# Mutating a minibinder against a two-component system response regulator

The target is a two-component system response regulator from Gammaproteobacteria.

Target sequence: MNEKLFIFTIGSIMVADNKINPPLKSILLIEDNEDDILLTKLALSEITTPPHLLAIKNGKEGLDYLLGENNTQPALTLIDLKLPIIDGISVIEMIAANERLRSMPLVVLTTSLEPSDIKRCYNANINSYLRKPVDYDEFKELISKTVEYWLTLNIPASHH

Starting minibinder: MSDVKYPPGMSKEQKEAIEEDYEIVIEILELVSDEGISFKKFYKIYKRNPMVRQFLKKVKKRQ

This is the structural model for those sequences.
């Protein structure tokens, strides 16, 4: 194809200088399911200017990343509730207890529609609760809308 | 279409199982290999996940 690289802008160009390029916004995905990680990457690749995605496969590592002093806070954290070792609700509650992380956009992306899960997540001040679709076009549209809102429309608390 | 070669270690059974979409799958895997996903892992997901297959059919139609 004269545009055989069209569907793929997965690799990001990193530059260290604010004069040339501003830092790219990043999304943290806390998700252990390889299929859902891949599907998220594929959906992001269809966005004109895809954000950088960091995927972390368990809640403990995800929390350690967010709590790390040397790590840049992501523009958006997507989290599945079904995680090994520390479940997603527990991670969400630990995030809510941390003053520095309270203003970070936190969005649940999960298969669960259990009312108790939804209520517990909102009691811990998540910003949105999204159900994973089983159709790729719906999944891609969901990811695209979420990225557009949180990375381009939303004014983050760190805004100058 | 580009001139696509099979990645090393791909079995005959793997090639046959993805026959209809194989050129697109190989091209995508060549393009995304630097992102840390192997053909073996992608092929396992492709076989088990209808959403991944739906994505590939969508890409094939654009060509």
């Amino acid at each position: 194809m004269n545009e055989k690289l069209f569907i793929f802008t997965i690799g990001s160009i990193m530059v260290a200088d604010n004069k040339i390029n501003p830092p790219l916004k990043s999304i943290l995905l806390i998700e252990d399911n390889e299929d859902d990680i891949l599907l998220t990457k594929l959906a992001l690749s269809e966005i004109t200017t895809p954000p950088h995605l960091l995927a972390i496969k368990n809640g403990k590592e995800g929390l350690d990343y967010l709590l790390g002093e040397n790590n840049t806070q992501p523009a958006l954290t997507l989290i599945d509730l079904k995680l090994p070792i520390i479940d997603g609700i527990s991670v969400i509650e630990m995030i809510a207890a941390n003053e520095r992380l309270r203003s970070m956009p936190l969005v649940v992306l999960t298969t669960s529609l259990e009312p108790s899960d939804i209520k517990r997540c909102y009691n811990a001040n998540i910003n949105s609760y999204l159900r994973k679709p089983v159709d790729y076009d719906e999944f891609k549209e969901l990811i695209s809308k979420t990225v557009e809102y949180w990375l381009t429309l939303n004014i983050p608390a760190s805004h100058h | 279409m580009s001139d696509v070669k099979y990645p090393p270690g791909m079995s005959k059974e793997q090639k046959e199982a993805i026959e209809e979409d194989y050129e697109i799958v190989i091209e995508i895997l060549e393009l995304v290999s630097d992102e840390g996903i192997s053909f073996k892992k992608f092929y396992k997901i492709y076989k088990r996940n209808p959403m991944v297959r739906q994505f590939l059919k969508k890409v094939k139609k654009r060509q």

All structures and binding effects described here are predicted by computation, not measured in a laboratory.

## Lys41 to Glu

Changing Lys41 to Glu in the binder's second helix is predicted to be severely damaging. The lysine lies near the target's Lys57, so reversing its charge might seem to relieve repulsion. Yet the candidate cannot be placed reliably on the target, leaving no contacts to explain the result. The starting sequence remains the working design.

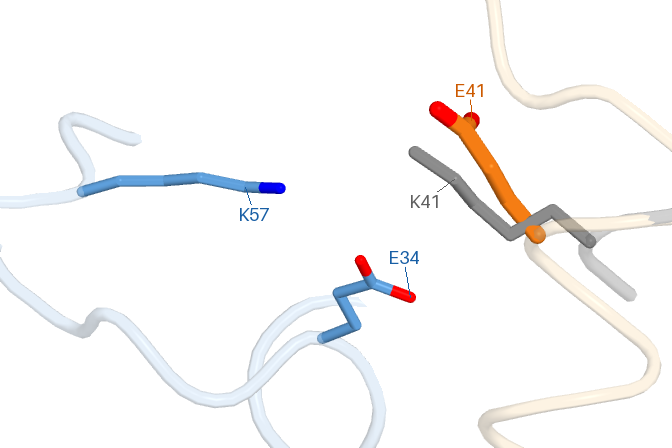
Lys41 to Glu, overlaid on the earlier pose, with the old side chain in gray, the new one in orange and target residues Glu34 and Lys57 in blue. The close-ups each come from a single predicted structure, whose polar contacts are dashed; the text goes by what most predictions agree on, which may be fewer bonds.

## Phe55 to Ala

Predicted affinity decreases with Phe55 to Ala, in the binder's third helix. The ring rests against the target's Leu42, Glu46 and Tyr136, whereas alanine reaches only Tyr136. The binder shifts, its Met51 loses Tyr136, and its Lys58 loses a salt bridge to Glu46. The ring, which seems to help seat this helix, stays.

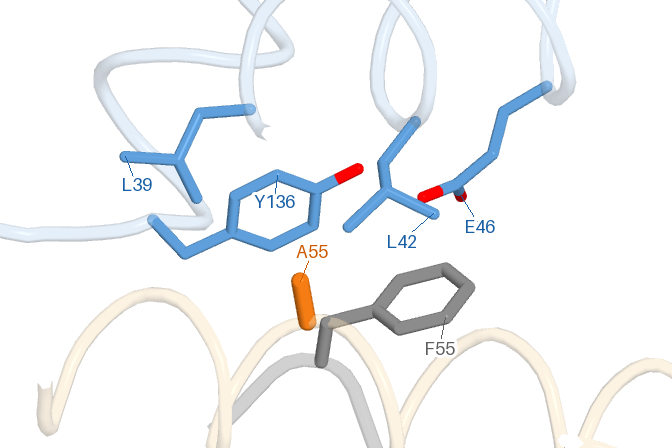
Phe55 to Ala, with target residues Leu39, Leu42, Glu46 and Tyr136.

## Phe55 to Ile

At the same position, Phe55 to Ile is expected to hurt badly. No dependable binding arrangement emerges, and the candidate is dropped. Isoleucine is hydrophobic too, but it branches close to the backbone and may fit poorly where a flat ring lay. Since it fares worse than alanine, lost bulk is unlikely to be the whole explanation.

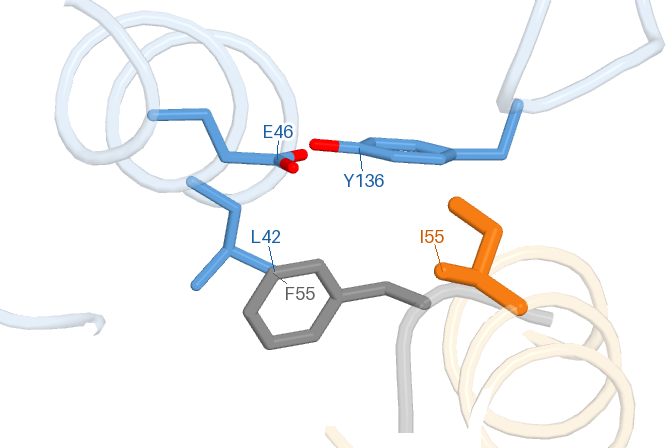
Phe55 to Ile, overlaid on the earlier pose, with target residues Leu42, Glu46 and Tyr136.

## Asn49 to Trp

Asn49 to Trp, in the loop between the binder's second and third helices, sharply lowers predicted affinity. Asparagine sits against the target's Asp35 and hydrogen-bonds to it, while the tryptophan candidate has no convincing placement. A large ring probably cannot stand in for that compact polar contact, so Asn49 is kept.

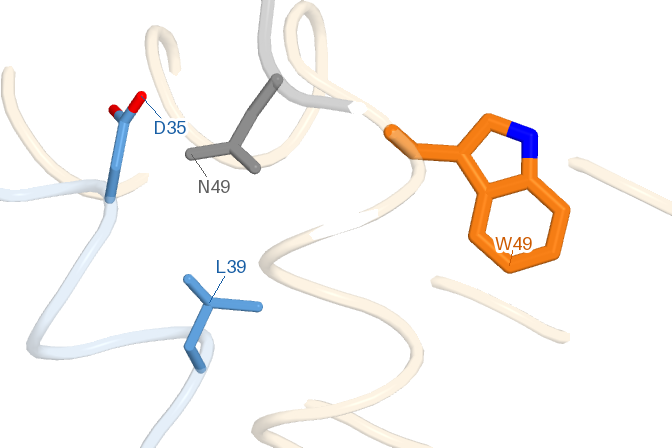
Asn49 to Trp, overlaid on the earlier pose, with target residues Asp35 and Leu39.

## Val32 to Thr

With Val32 to Thr in the binder's first helix, the modelled interface improves greatly. Valine has no consistent partner, but threonine meets the target's Pro50, and the binder shifts so that its Leu29 lies against the target's Lys41. In exchange, binder Phe42 leaves target Leu38, and binder Arg48 and Lys58 lose their respective salt bridges to target Glu34 and Glu46.

Threonine only swaps a methyl group for a hydroxyl, so the benefit may come from the new seating of the first helix more than from any single contact. This candidate becomes the working design.

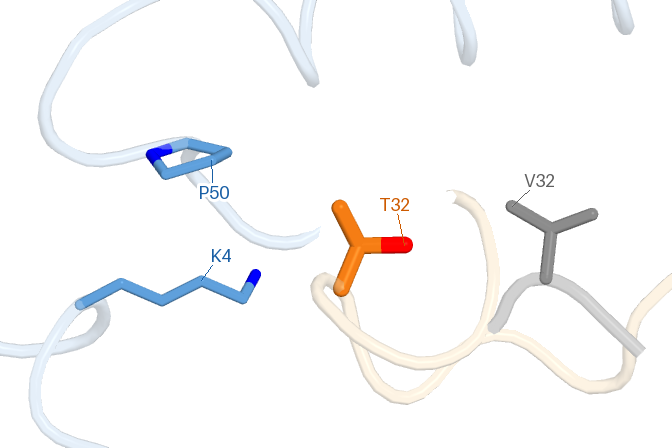
Val32 to Thr, with the old binder overlaid on the new pose, beside target residues Lys4 and Pro50.

## Ser33 to Gly

Ser33 to Gly, in the loop just after the binder's first helix, is predicted to be advantageous. Serine makes no lasting contact and glycine only grazes the target's His52, so contacts explain little. Glycine can adopt backbone angles that other residues find difficult, which may ease the turn out of the helix. The working design now carries both Thr32 and Gly33.

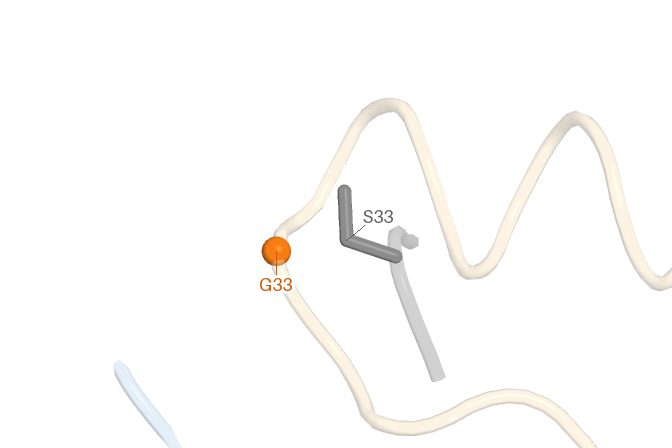
Ser33 to Gly, with no target residue near enough to be drawn.

## Asp34 to Ser

In the same binder loop, Asp34 to Ser leaves predicted affinity about where it was. Both side chains lie against the target's Lys41, suggesting that a negative charge is not essential here. With no clear gain, the working design keeps aspartate.

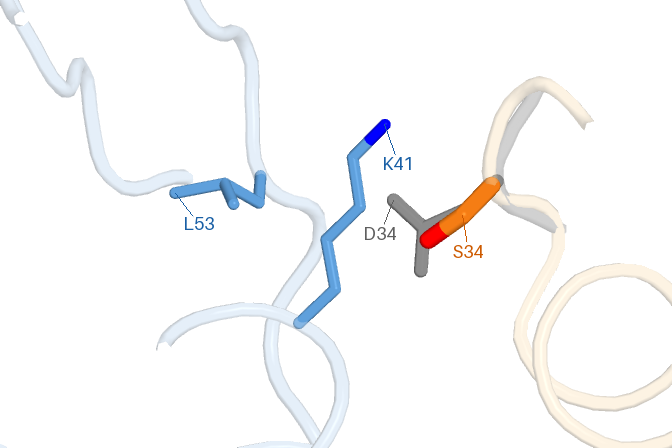
Asp34 to Ser, with target residues Lys41 and Leu53.

## Met51 to Ile

The modelled interface deteriorates markedly with Met51 to Ile in the binder's third helix. Methionine nestles among the target's Leu39, Val134, Asp135, Tyr136 and Phe139, and isoleucine no longer reaches Asp135 or Phe139. Binder Gln54 also loses its hydrogen bonds to target Asp135 and Asp137, while binder Arg62 ends up near the like-charged target Lys140. This pocket appears to need methionine's length and flexibility, and the mutation is discarded.

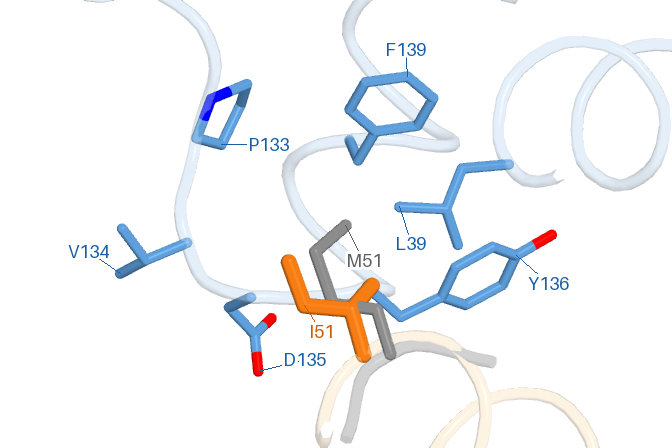
Met51 to Ile, with target residues Leu39, Pro133, Val134, Asp135, Tyr136 and Phe139.

## Ile28 to Val

Ile28 to Val, in the binder's first helix, is predicted to be tolerated. Either residue merely brushes the target's Leu42 and Ser45, so there is probably little packing to lose. A salt bridge appears between binder Asp34 and target Lys41 without a net benefit, and Ile28 stays.

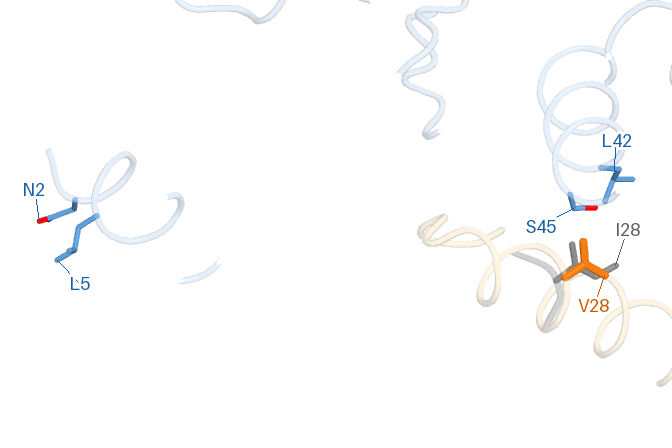
Ile28 to Val, with target residues Asn2, Leu5, Leu42 and Ser45.

## Lys5 to Glu

Near the binder's N-terminus, the loop mutation Lys5 to Glu is expected to make little difference. Neither residue holds a contact with the target, which likely explains the indifference to charge. The salt bridge from binder Asp34 to target Lys41 appears here too, but the working design is unchanged.

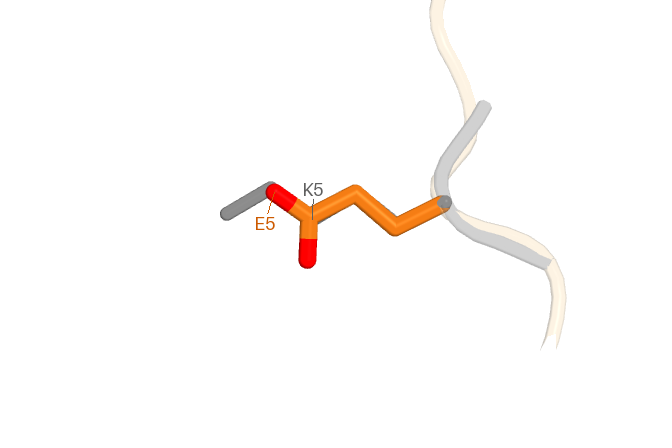
Lys5 to Glu, with no target residue close enough to show.

## Val25 to Phe

Predicted affinity falls steeply with Val25 to Phe in the binder's first helix. Valine just reaches the target's Leu38, while phenylalanine presses against both Leu38 and Leu42. However, the binder moves: its Leu29 leaves the target's Lys41, and its own Lys41 draws away from the target's Glu34 and Lys57. The ring seems to gain local packing at the expense of the overall fit, so valine is retained.

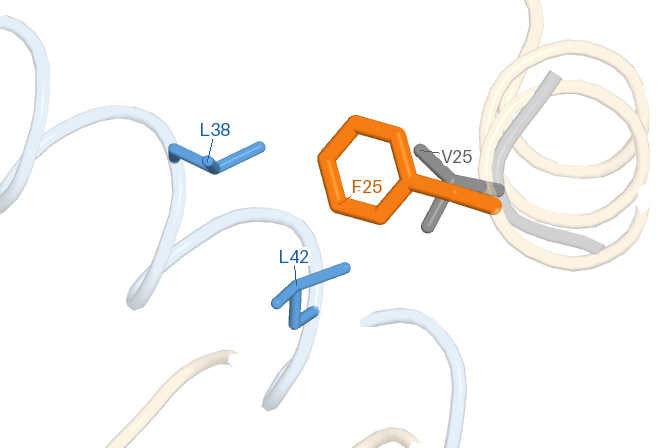
Val25 to Phe, with the old binder overlaid on the new pose, beside target residues Leu38 and Leu42.

## Asp34 to Pro

Asp34 to Pro, in the loop after the binder's first helix, is expected to hurt. Aspartate's contact with target Lys41 gives way to a faint touch on target His52, although binder Glu35 picks up a salt bridge to that lysine. Since serine is tolerated here, proline's rigid backbone is a likelier cause than the lost charge. The candidate is set aside.

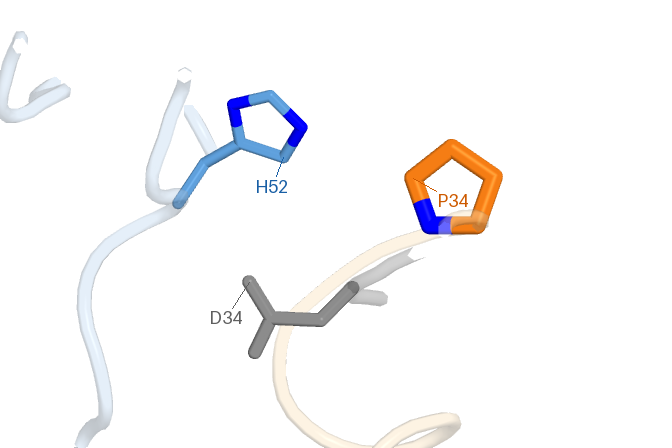
Asp34 to Pro, with the old binder overlaid on the new pose, beside target residue His52.

## Arg62 to Lys

At the end of the binder's third helix, Arg62 to Lys is predicted to be neutral. Arginine forms a salt bridge with the target's Glu46, whereas lysine finds no regular partner. The bridge seems to contribute little, as is common for ion pairs exposed to water. The working design keeps arginine.

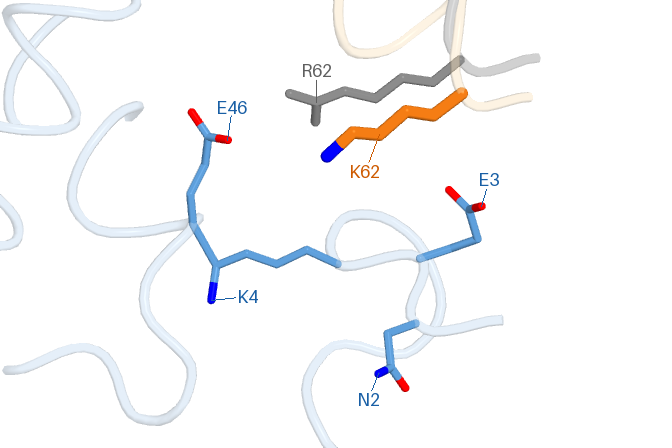
Arg62 to Lys, with target residues Asn2, Glu3, Lys4 and Glu46.

## Asp21 to Tyr

Predicted affinity holds steady with Asp21 to Tyr in the binder's first helix. Neither side chain engages the target consistently, so the added aromatic surface apparently has nothing to act on. The mutation is not carried forward.

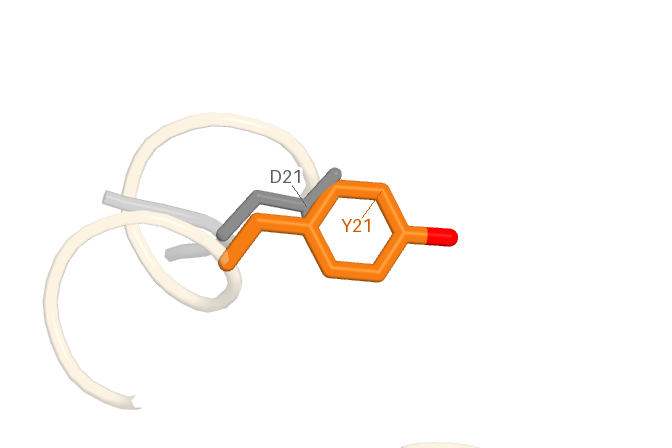
Asp21 to Tyr, with no target residue within drawing range.

## Leu29 to Arg

Leu29 to Arg, also in the binder's first helix, is predicted to be highly damaging. Leucine lies against the target's Lys41, but arginine settles on no partner. The binder shifts, its Thr32 loses contact with target Ser45, and its Gln54 loses hydrogen bonds to target Asp135 and the Tyr136 backbone.

New packing of binder Val25 and Ile28 against target Leu38 and Ser45 does not compensate, nor does a salt bridge from binder Asp34 to target Lys41. That lysine's hydrocarbon stem plausibly suits leucine, while its charge repels arginine. Leu29 stays.

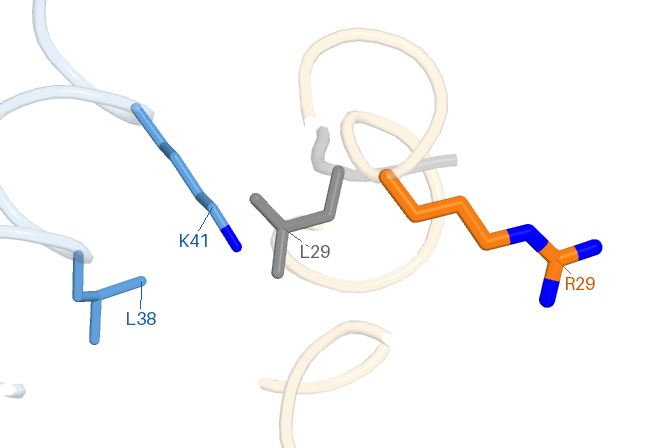
Leu29 to Arg, with target residues Leu38 and Lys41.

## Lys41 to Glu, alongside Thr32 and Gly33

Made in the current working design, Lys41 to Glu is predicted to be tolerated. In the binder's second helix, the lysine rests against target Glu34 and forms a salt bridge with it, but also sits near target Lys57. Glutamate keeps no stable contact, so the lost attraction and lost repulsion may roughly cancel. Lysine is retained.

The same mutation is severely damaging in the starting design's prediction. Perhaps the reseated binder depends less on this position, though the contacts do not establish why.

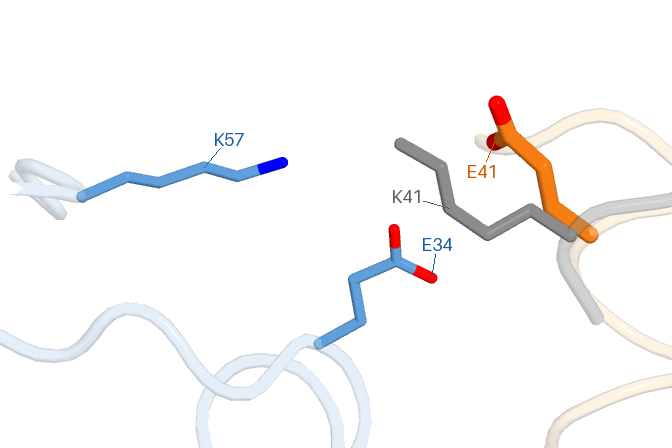
Lys41 to Glu, with target residues Glu34 and Lys57.

## Phe55 to Trp

With Phe55 to Trp in the binder's third helix, the modelled interface deteriorates. Tryptophan still lies against the target's Leu42 and Tyr136, but trades packing on Glu46 for a hydrogen bond to it. Binder Asp34 also gains its salt bridge to target Lys41. These polar additions apparently do not make up for phenylalanine's better fit, and the candidate is dropped.

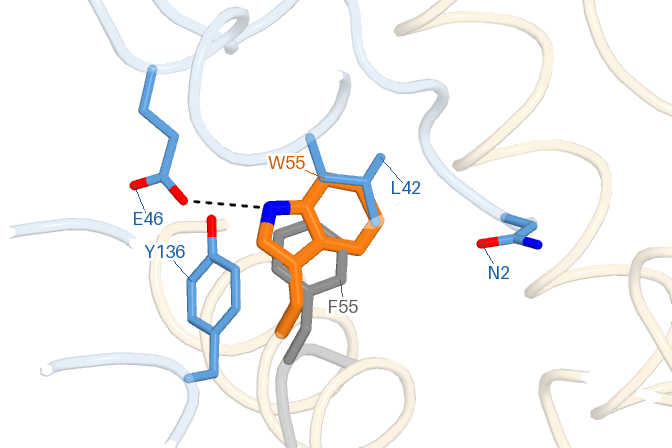
Phe55 to Trp, with target residues Asn2, Leu42, Glu46 and Tyr136.

## The resulting design: Val32 to Thr and Ser33 to Gly

The best design overall carries Val32 to Thr and Ser33 to Gly. Its interface is modelled with confidence, and it is predicted to be far better than the start.

Final sequence: MSDVKYPPGMSKEQKEAIEEDYEIVIEILELTGDEGISFKKFYKIYKRNPMVRQFLKKVKKRQ

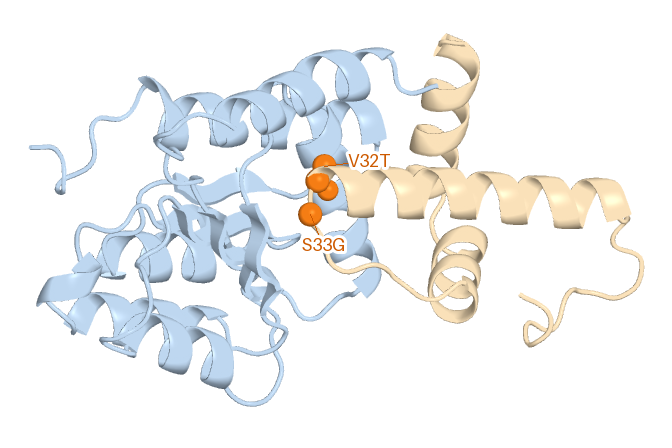
The whole final complex, with the target in pale blue, the binder in pale orange and the changes from Val32 to Thr and Ser33 to Gly as orange spheres.

## What this target wants from a binder

The predictions favor a third helix that fits closely against the target's Leu39, Leu42, Tyr136 and Phe139. That means a long, flexible methionine at binder position 51 and phenylalanine at 55, where smaller, branched and larger replacements all fare worse. Polar contacts flank this patch: binder Asn49 and Arg48 engage target Asp35, while binder Gln54 hydrogen-bonds to target Asp135, Asp137 and the Tyr136 backbone. Of these binder polar residues, only Asn49 is tested directly.

Around the binder's first helix, the predictions favor leucine at 29 against the target's Lys41, threonine at 32, which ends up against the target's Ser45, and glycine at 33. They argue against bulky rings at binder positions 25 and 49, arginine at 29 and proline at 34.

Binder positions 5, 21, 28 and 62 tolerate the changes tried, while the effect of charge reversal at 41 depends on the rest of the design. Throughout, an extra salt bridge or more local packing is no guarantee of higher predicted affinity, and how the whole binder sits appears to matter more.